Engineer: The target is a SnoaL-like domain-containing protein, and the site is mostly strands and loops. The binder is a nanobody.

Target sequence: MTAPVLPAPAQRFVDAVNAADTDGFVATFTDDGHVDDWGRVLRGRDGVRSWADTDAIGQGAQMEVLDAETDGDTVRIRFSWTSRRFTGTSDGIFVVDGDHLASFTIPPHS

Starting nanobody: QWQLVESGGGLVQAGGSLRLSCTASGRVLSINRAGWYRQTAGNEREWVAYIFRGGGADYADSVKGRFTISRDNAKNTVYLQMNSLKPEDTAVYYCAAKLSVLDSSGDVINVVSWGQGTPVTVSS

The predicted pose of the binder on its target:
């Protein structure tokens, strides 16, 4: 039995979602970081907070990483998500920048 | 099997309107999330609009106030109402949706599907 291992900022992202910690969630990103949700890009601290409110923490989201593969600063995951707006599994891509995230992307493919 | 099929594209004069449809067919139980995208030759596909399962929507800045995304869950169909069309809206329009489907074993799975594209030309 093996739990996926994430770089620290990616793990903090997941922990913040699951703890409903919006301030902690925003703090995982660089000042100019972004979420790209199916091509809808939400940039900067205000943008990522907006995504947390509309799609994640504000919708009661719970996130579980099912698989992870790290290649340099890019972390590709498969994850399950449960919220009022969406329930299912998706691919996700973290881009790490030091001790923060430059981005989190949910591509529109399985 | 399952598929998404776009329809409703065509040639329209600037200032005119078109309504695009995207219908999921096959062993599809529901549409979970959906979006419209567009692409011109030599460019990457651009996000246009997104609709949540509950019916809330978001739009690219370039189309806000002119385009409306909507859904009819009974028909497994997503629409894009395009008003006040401009020549720069000329593109091939694609829908993408996350579908709940029945696989060959009868299990419910979720898949993302893309339509084939429907061309829209806006003339001046």
């Amino acid at each position: 039995m093996t739990a996926p291992v994430l770089p620290a900022p990616a793990q903090r992202f997941v922990d913040a979602v699951n703890a409903a910690d919006t301030d902690g969630f925003v703090a995982t990103f660089t000042d100019d970081g972004h979420v790209d949700d199916w091509g809808r890009v939400l940039r900067g601290r205000d943008g990522v907070r907006s995504w947390a409110d509309t799609d994640a923490i504000g919708q009661g989201a719970q996130m579980e990483v099912l698989d992870a593969e790290t290649d340099g600063d890019t972390v590709r995951i498969r994850f399950s998500w449960t919220s009022r707006r969406f329930t299912g599994t998706s691919d996700g891509i973290f881009v790490v920048d030091g001790d923060h995230l430059a981005s989190f992307t949910i591509p529109p493919h399985s | 099997q399952w598929q998404l099929v776009e329809s409703g594209g065509g040639l329209v004069q600037a200032g005119g309107s078109l309504r695009l449809s995207c219908t999921a067919s096959g062993r599809v139980l529901s549409i979970n999330r959906a979006g419209w995208y567009r692409q011109t030759a030599g460019n990457e596909r651009e996000w246009v609009a997104y609709i949540f399962r509950g019916g809330g929507a978001d739009y690219a800045d370039s189309v806000k106030g002119r385009f409306t995304i909507s859904r009819d869950n009974a028909k497994n169909t997503v629409y894009l109402q395009m008003n006040s069309l401009k020549p720069e809206d000329t593109a091939v329009y694609y829908c993408a949706a996350k579908l709940s489907v029945l696989d060959s074993s009868g299990d419910v799975i979720n898949v993302v599907s893309w339509g084939q594209g429907t061309p829209v030309t806006v003339s001046s």

How do they meet?

Analyst: All structures and outcomes here are computed predictions, with no laboratory measurement behind them. Numbering is sequential along each chain, not an antibody scheme. Target Trp38 is surrounded by binder Arg33, Tyr50, Lys98 and Val112. The site also offers charges at Asp37, Arg40, Asp55 and Arg85, and rings at Phe86 and Pro108.

Engineer: What does R33N/A96V do to target engagement?

Analyst: Engagement is predicted to be far weaker. Binder Arg33, in CDR1, forms a salt bridge with target Asp37 and lies against Trp38 and Phe86, while binder Ala96 only grazes that tryptophan. The variant has no reliable placement. Asparagine lacks arginine's charge and reach, a plausible cause, but valine may contribute. The start remains the working design.

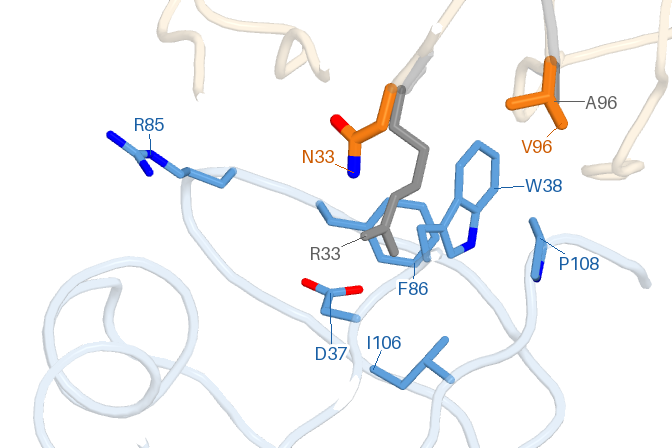
R33N/A96V is laid onto the earlier pose near target Asp37, Trp38 and Phe86, with old side chains gray, new ones orange and target residues blue. Here and below, any dashes link polar atoms that lie close in one sampled model; the text follows the consensus of the predictions, so the two can differ.

Engineer: What is the expected outcome of S30G/N110D?

Analyst: Improved binding is expected, and both substitutions enter the working design. Binder position 30, in CDR1, has no lasting contact either way, and Asp110 in CDR3 gives up a faint touch on target Thr87 and Gly88. Binder Val112 gains a backbone hydrogen bond to target Ser110, so the benefit may be indirect.

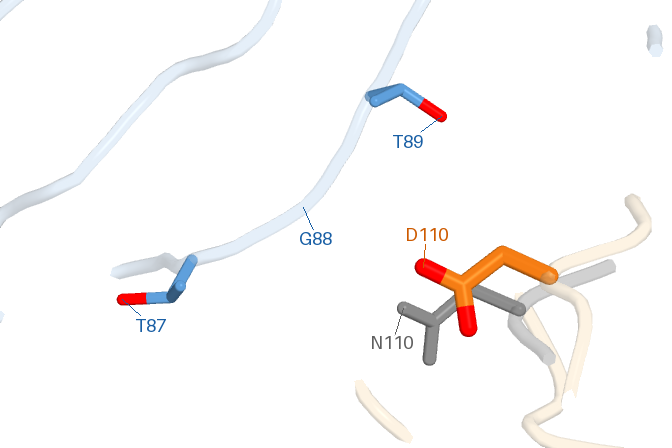
N110D is shown near target Thr87, Gly88 and Thr89.

Engineer: Does R33M/V112L weaken or strengthen the grip?

Analyst: It greatly weakens the modelled grip. Binder Met33 still rests against target Trp38 and Phe86 but cannot form the salt bridge to Asp37. Binder Leu112, in CDR3, keeps target Trp38, Pro108 and His109 but loses Ser110. Packing alone may be insufficient at position 33, though either substitution could be responsible.

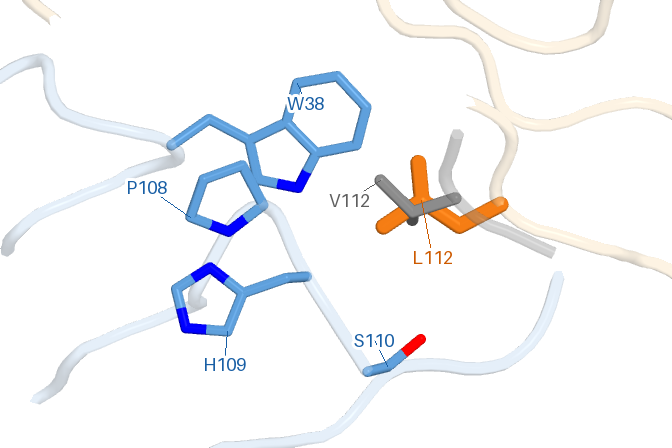
V112L is shown with target Trp38, Pro108, His109 and Ser110.

Engineer: What happens to binding with G54N/S105D?

Analyst: Predicted binding increases, and both are carried forward. Where glycine has no stable contact, binder Asn54 in CDR2 hydrogen-bonds to the backbone of target Arg84 and leans on Arg85. Binder Tyr50 also gains packing against target Asp37, although binder Val112 loses its hydrogen bond. Position 105 in CDR3 stays clear of the target, so the new amide is the likelier contributor.

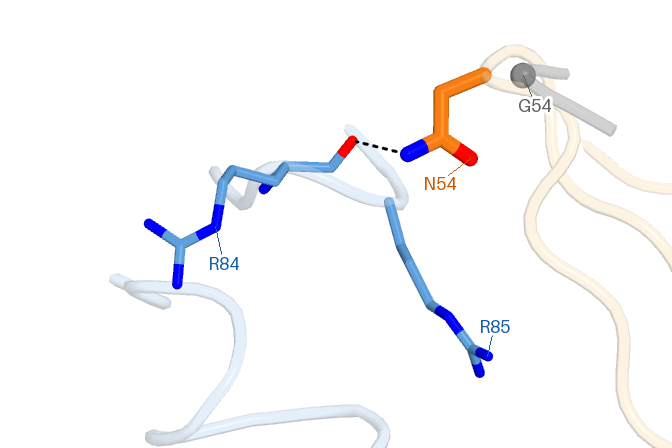
G54N is shown with target Arg84 and Arg85.

Engineer: Would I regret ordering D58Y/V112W?

Analyst: Probably, as computed binding gets far worse. Binder Asp58 in CDR2 forms salt bridges with target Arg40 and Arg85. Tyrosine touches both and hydrogen-bonds to Arg85, but cannot offset their charge. Binder Trp112 gains a hydrogen bond to the backbone of target Pro108, while binder Trp114 and Asn54 lose theirs to the target backbone. The new contacts seem a poor trade for the old.

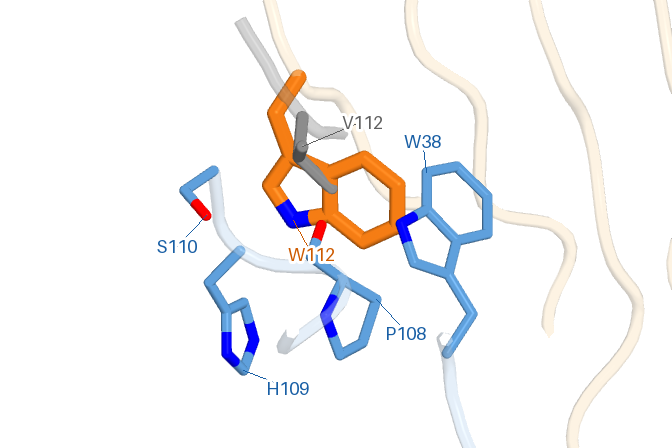
V112W is shown beside target Trp38, Pro108, His109 and Ser110.

Engineer: Would R53K/N54G hurt the grip?

Analyst: Yes, it is predicted to weaken binding. Binder position 53 only brushes target Arg85 with either side chain, while Gly54 gives up the hydrogen bond to target Arg84 and the packing on Arg85. Binder Tyr50 also loses its hold on target Asp37. This supports the inference that the asparagine is useful.

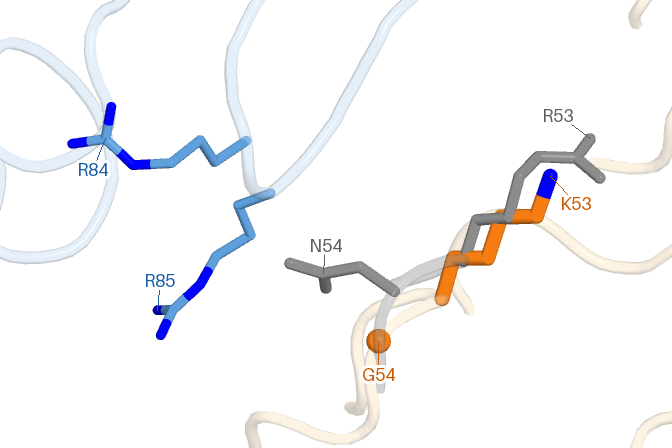
R53K/N54G is shown with target Arg84 and Arg85.

Engineer: How does K98L/D110N affect engagement?

Analyst: Expect much weaker engagement. Binder Lys98 in CDR3 lays its chain against target Trp38 and Phe86 and hydrogen-bonds to Ser90 and the Thr89 backbone. Leucine keeps only the packing, and binder Asn110 merely grazes target Thr89. The lost bonds may matter, but position 110 also reverts, and binder Asn32, Asn54 and Val112 each lose some packing.

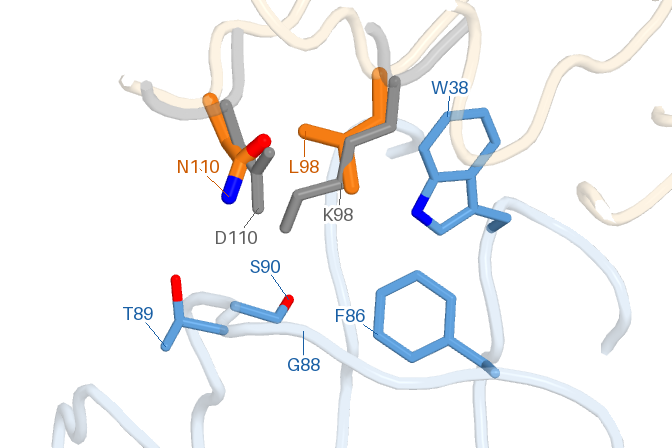
K98L/D110N is shown with target Trp38, Phe86, Thr89 and Ser90.

Engineer: What outcome is expected for A34S/I109V?

Analyst: Binding is predicted to improve, and both join the working design. Binder position 34 in CDR1 just skims target Trp38 as either alanine or serine, and position 109 in CDR3 has no persistent contact before or after. The contacts do not explain this gain.

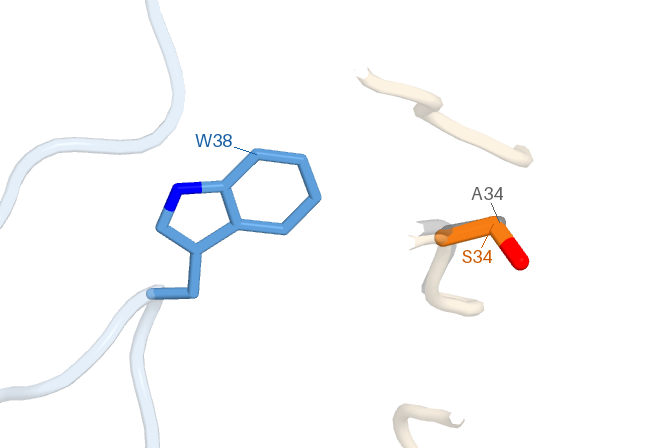
A34S is shown with target Trp38.

Engineer: Does I31V/K98D tighten or loosen the grip?

Analyst: Neither, as the modelled grip is essentially unchanged, so the working design stands. Binder position 31 in CDR1 stays off the target. Binder Asp98 still packs against target Trp38 and Phe86 but loses lysine's hydrogen bonds. Meanwhile binder Asp110 gains hydrogen bonds to the backbone and side chain of target Thr89, which may compensate.

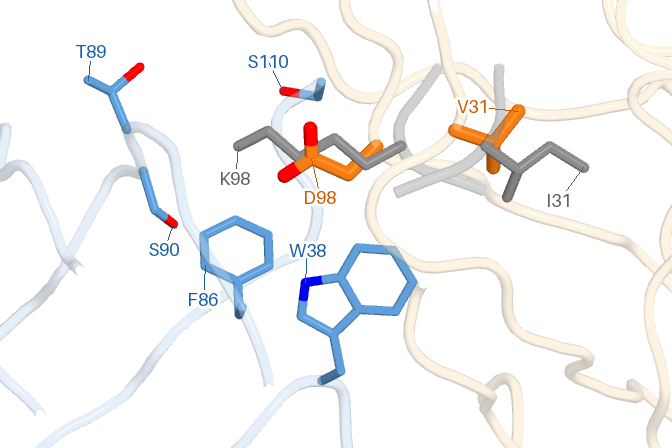
I31V/K98D is shown with target Trp38, Phe86, Thr89 and Ser90.

Engineer: What happens if K98D/D107T goes in?

Analyst: Predicted binding decreases. Here binder Asp98 retains only target Trp38, losing Phe86 and both hydrogen bonds, and binder Asp110 gains no replacements. Binder Val112 also loses target Trp38. Position 107 in CDR3 has no regular contact either way, so tolerance of Asp98 may depend on how the rest of the loop settles.

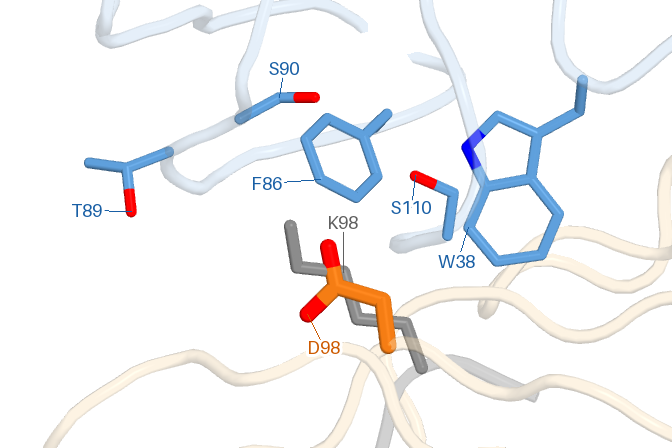
K98D is shown with target Trp38, Phe86, Thr89 and Ser90.

Engineer: Is I31V/L102V an order I would regret?

Analyst: Not really, since computed binding is about the same. Neither binder position, in CDR1 and CDR3 respectively, holds a contact with the target before or after, which may be why smaller hydrophobic side chains are tolerated. Neither substitution is kept.

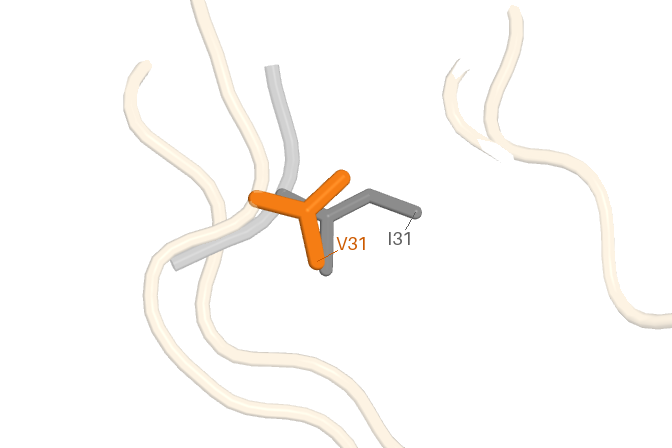
I31V is shown with no target residue close enough to draw.

Engineer: Would the R53S/K98G variant hurt the grip?

Analyst: Yes, modelled binding weakens sharply. Binder Gly98 keeps only a trace of contact with target Trp38, and binder Tyr50 loses its hydrogen bonds to target Asp37 and Arg40. Binder Ser53 gains hydrogen bonds to the target backbone at Arg85 and Phe86, and binder Asp110 bonds to target Arg78 and Thr89. Those additions apparently cannot make up for the losses, which include packing against two aromatic rings.

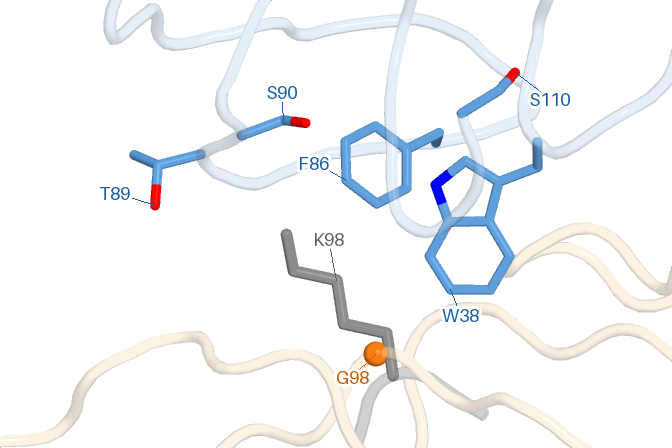
K98G is shown with target Trp38, Phe86, Thr89 and Ser90.

Engineer: What is the consequence of N54T/A96F for engagement?

Analyst: Far weaker engagement is predicted. Binder Asn54, which holds target Arg84 and Arg85, is replaced, and Ala96 at the base of CDR3 becomes bulky beside target Trp38. Crowding is plausible, but with no dependable pose the new contacts are unknown and the blame cannot be divided.

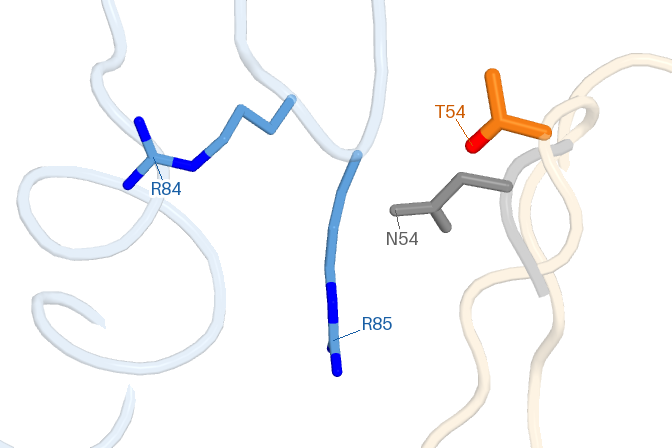
N54T is shown with target Arg84 and Arg85.

Engineer: What should I expect from R33S/N54S?

Analyst: Expect greatly diminished binding. Serine lacks the charge and length with which binder Arg33 engages target Asp37, Trp38 and Phe86, and it may fall short of target Arg84 from binder position 54. Both are inferences, because the variant has no convincing placement.

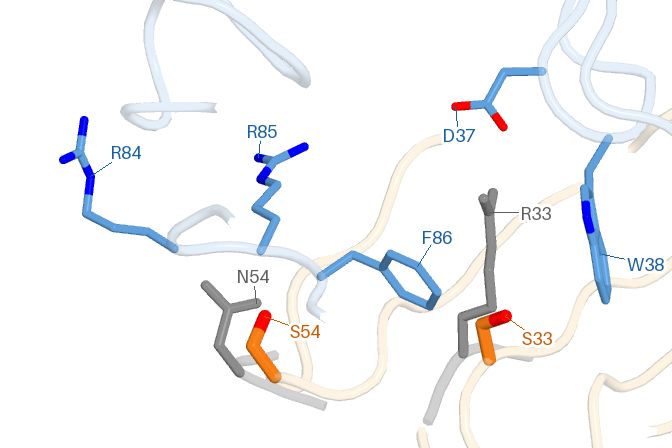
R33S/N54S is shown with target Asp37, Trp38, Arg84, Arg85 and Phe86.

Engineer: Does F52E/A57H strengthen or weaken the grip?

Analyst: It weakens the predicted grip severely. Binder Phe52 in CDR2 lies against target Arg85 and Phe86. Glutamate gains a salt bridge to that arginine, but loses Phe86 and puts a negative charge near target Asp55. Binder position 57 only brushes target Arg85 either way. Repulsion and lost packing may outweigh the new charge pair.

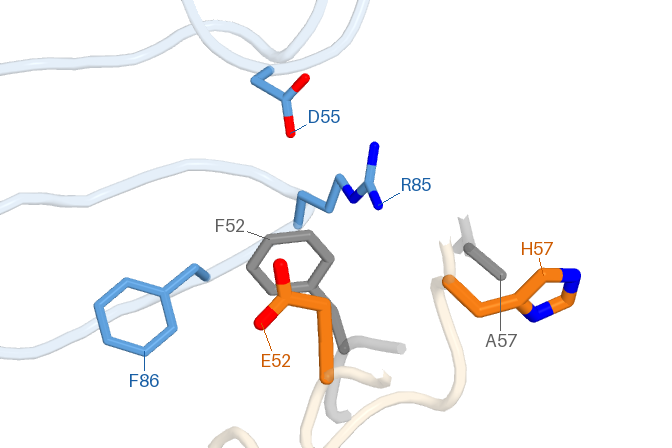
F52E/A57H is shown with target Asp55, Arg85 and Phe86.

Engineer: What happens to binding with R33V/F52Q?

Analyst: Computed binding falls steeply. The variant removes binder Arg33's salt bridge to target Asp37 and replaces two side chains that rest on target Phe86. A short valine and a polar glutamine seem poor stand-ins, though no trustworthy pose shows what they do.

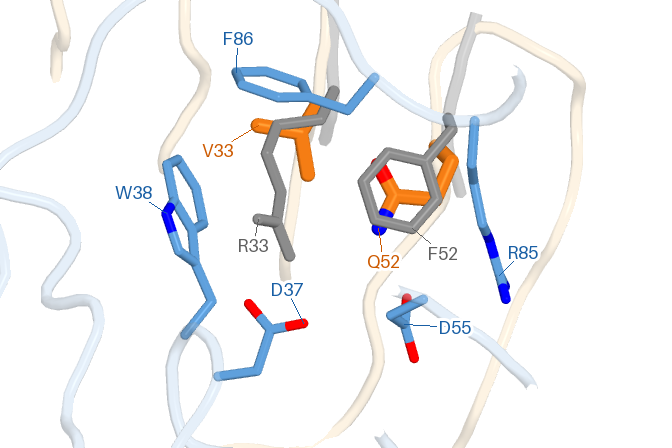
R33V/F52Q is shown with target Asp37, Trp38, Arg85 and Phe86.

Engineer: Which design comes out best overall?

Analyst: The one carrying S30G/A34S/G54N/S105D/I109V/N110D. It is predicted to bind far better than the start, with a confidently modelled interface.

Final sequence: QWQLVESGGGLVQAGGSLRLSCTASGRVLGINRSGWYRQTAGNEREWVAYIFRNGGADYADSVKGRFTISRDNAKNTVYLQMNSLKPEDTAVYYCAAKLSVLDSDGDVVDVVSWGQGTPVTVSS

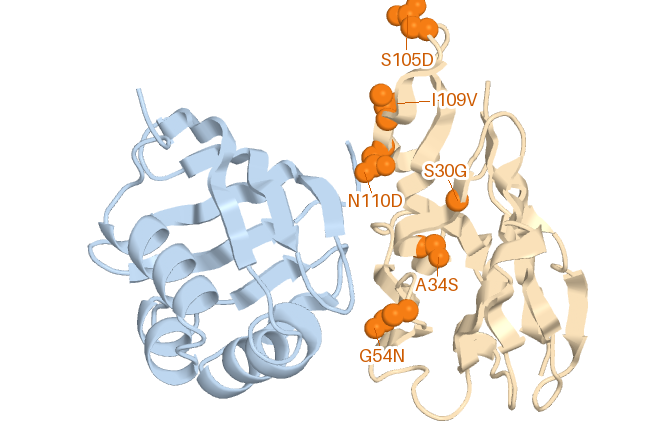
The whole final complex is shown with the target pale blue, the binder pale orange and side chains that differ from the start as orange spheres.

Engineer: So what does this target want from a binder?

Analyst: The predictions favor packing around target Trp38 and Phe86, bordered by matched charges. On the binder, that means a long, positive Arg33 facing target Asp37, an aromatic Phe52 against target Arg85 and Phe86, and a negative Asp58 paired with target Arg40 and Arg85. They also favor binder Asn54 and Lys98, which combine packing with hydrogen bonds, and a compact Val112. Binder Tyr37, Trp47, Tyr50 and Trp114 supply further aromatic contacts, though no variant tests them.

Because substitutions come in pairs, each individual role is an inference. The predictions disfavor variants with a neutral residue at binder position 33 or 58, an acid at 52, or more bulk at 96 or 112. Replacing binder Lys98 is risky, and is tolerated only where packing on both target rings survives and binder Asp110 takes up hydrogen bonds to target Thr89.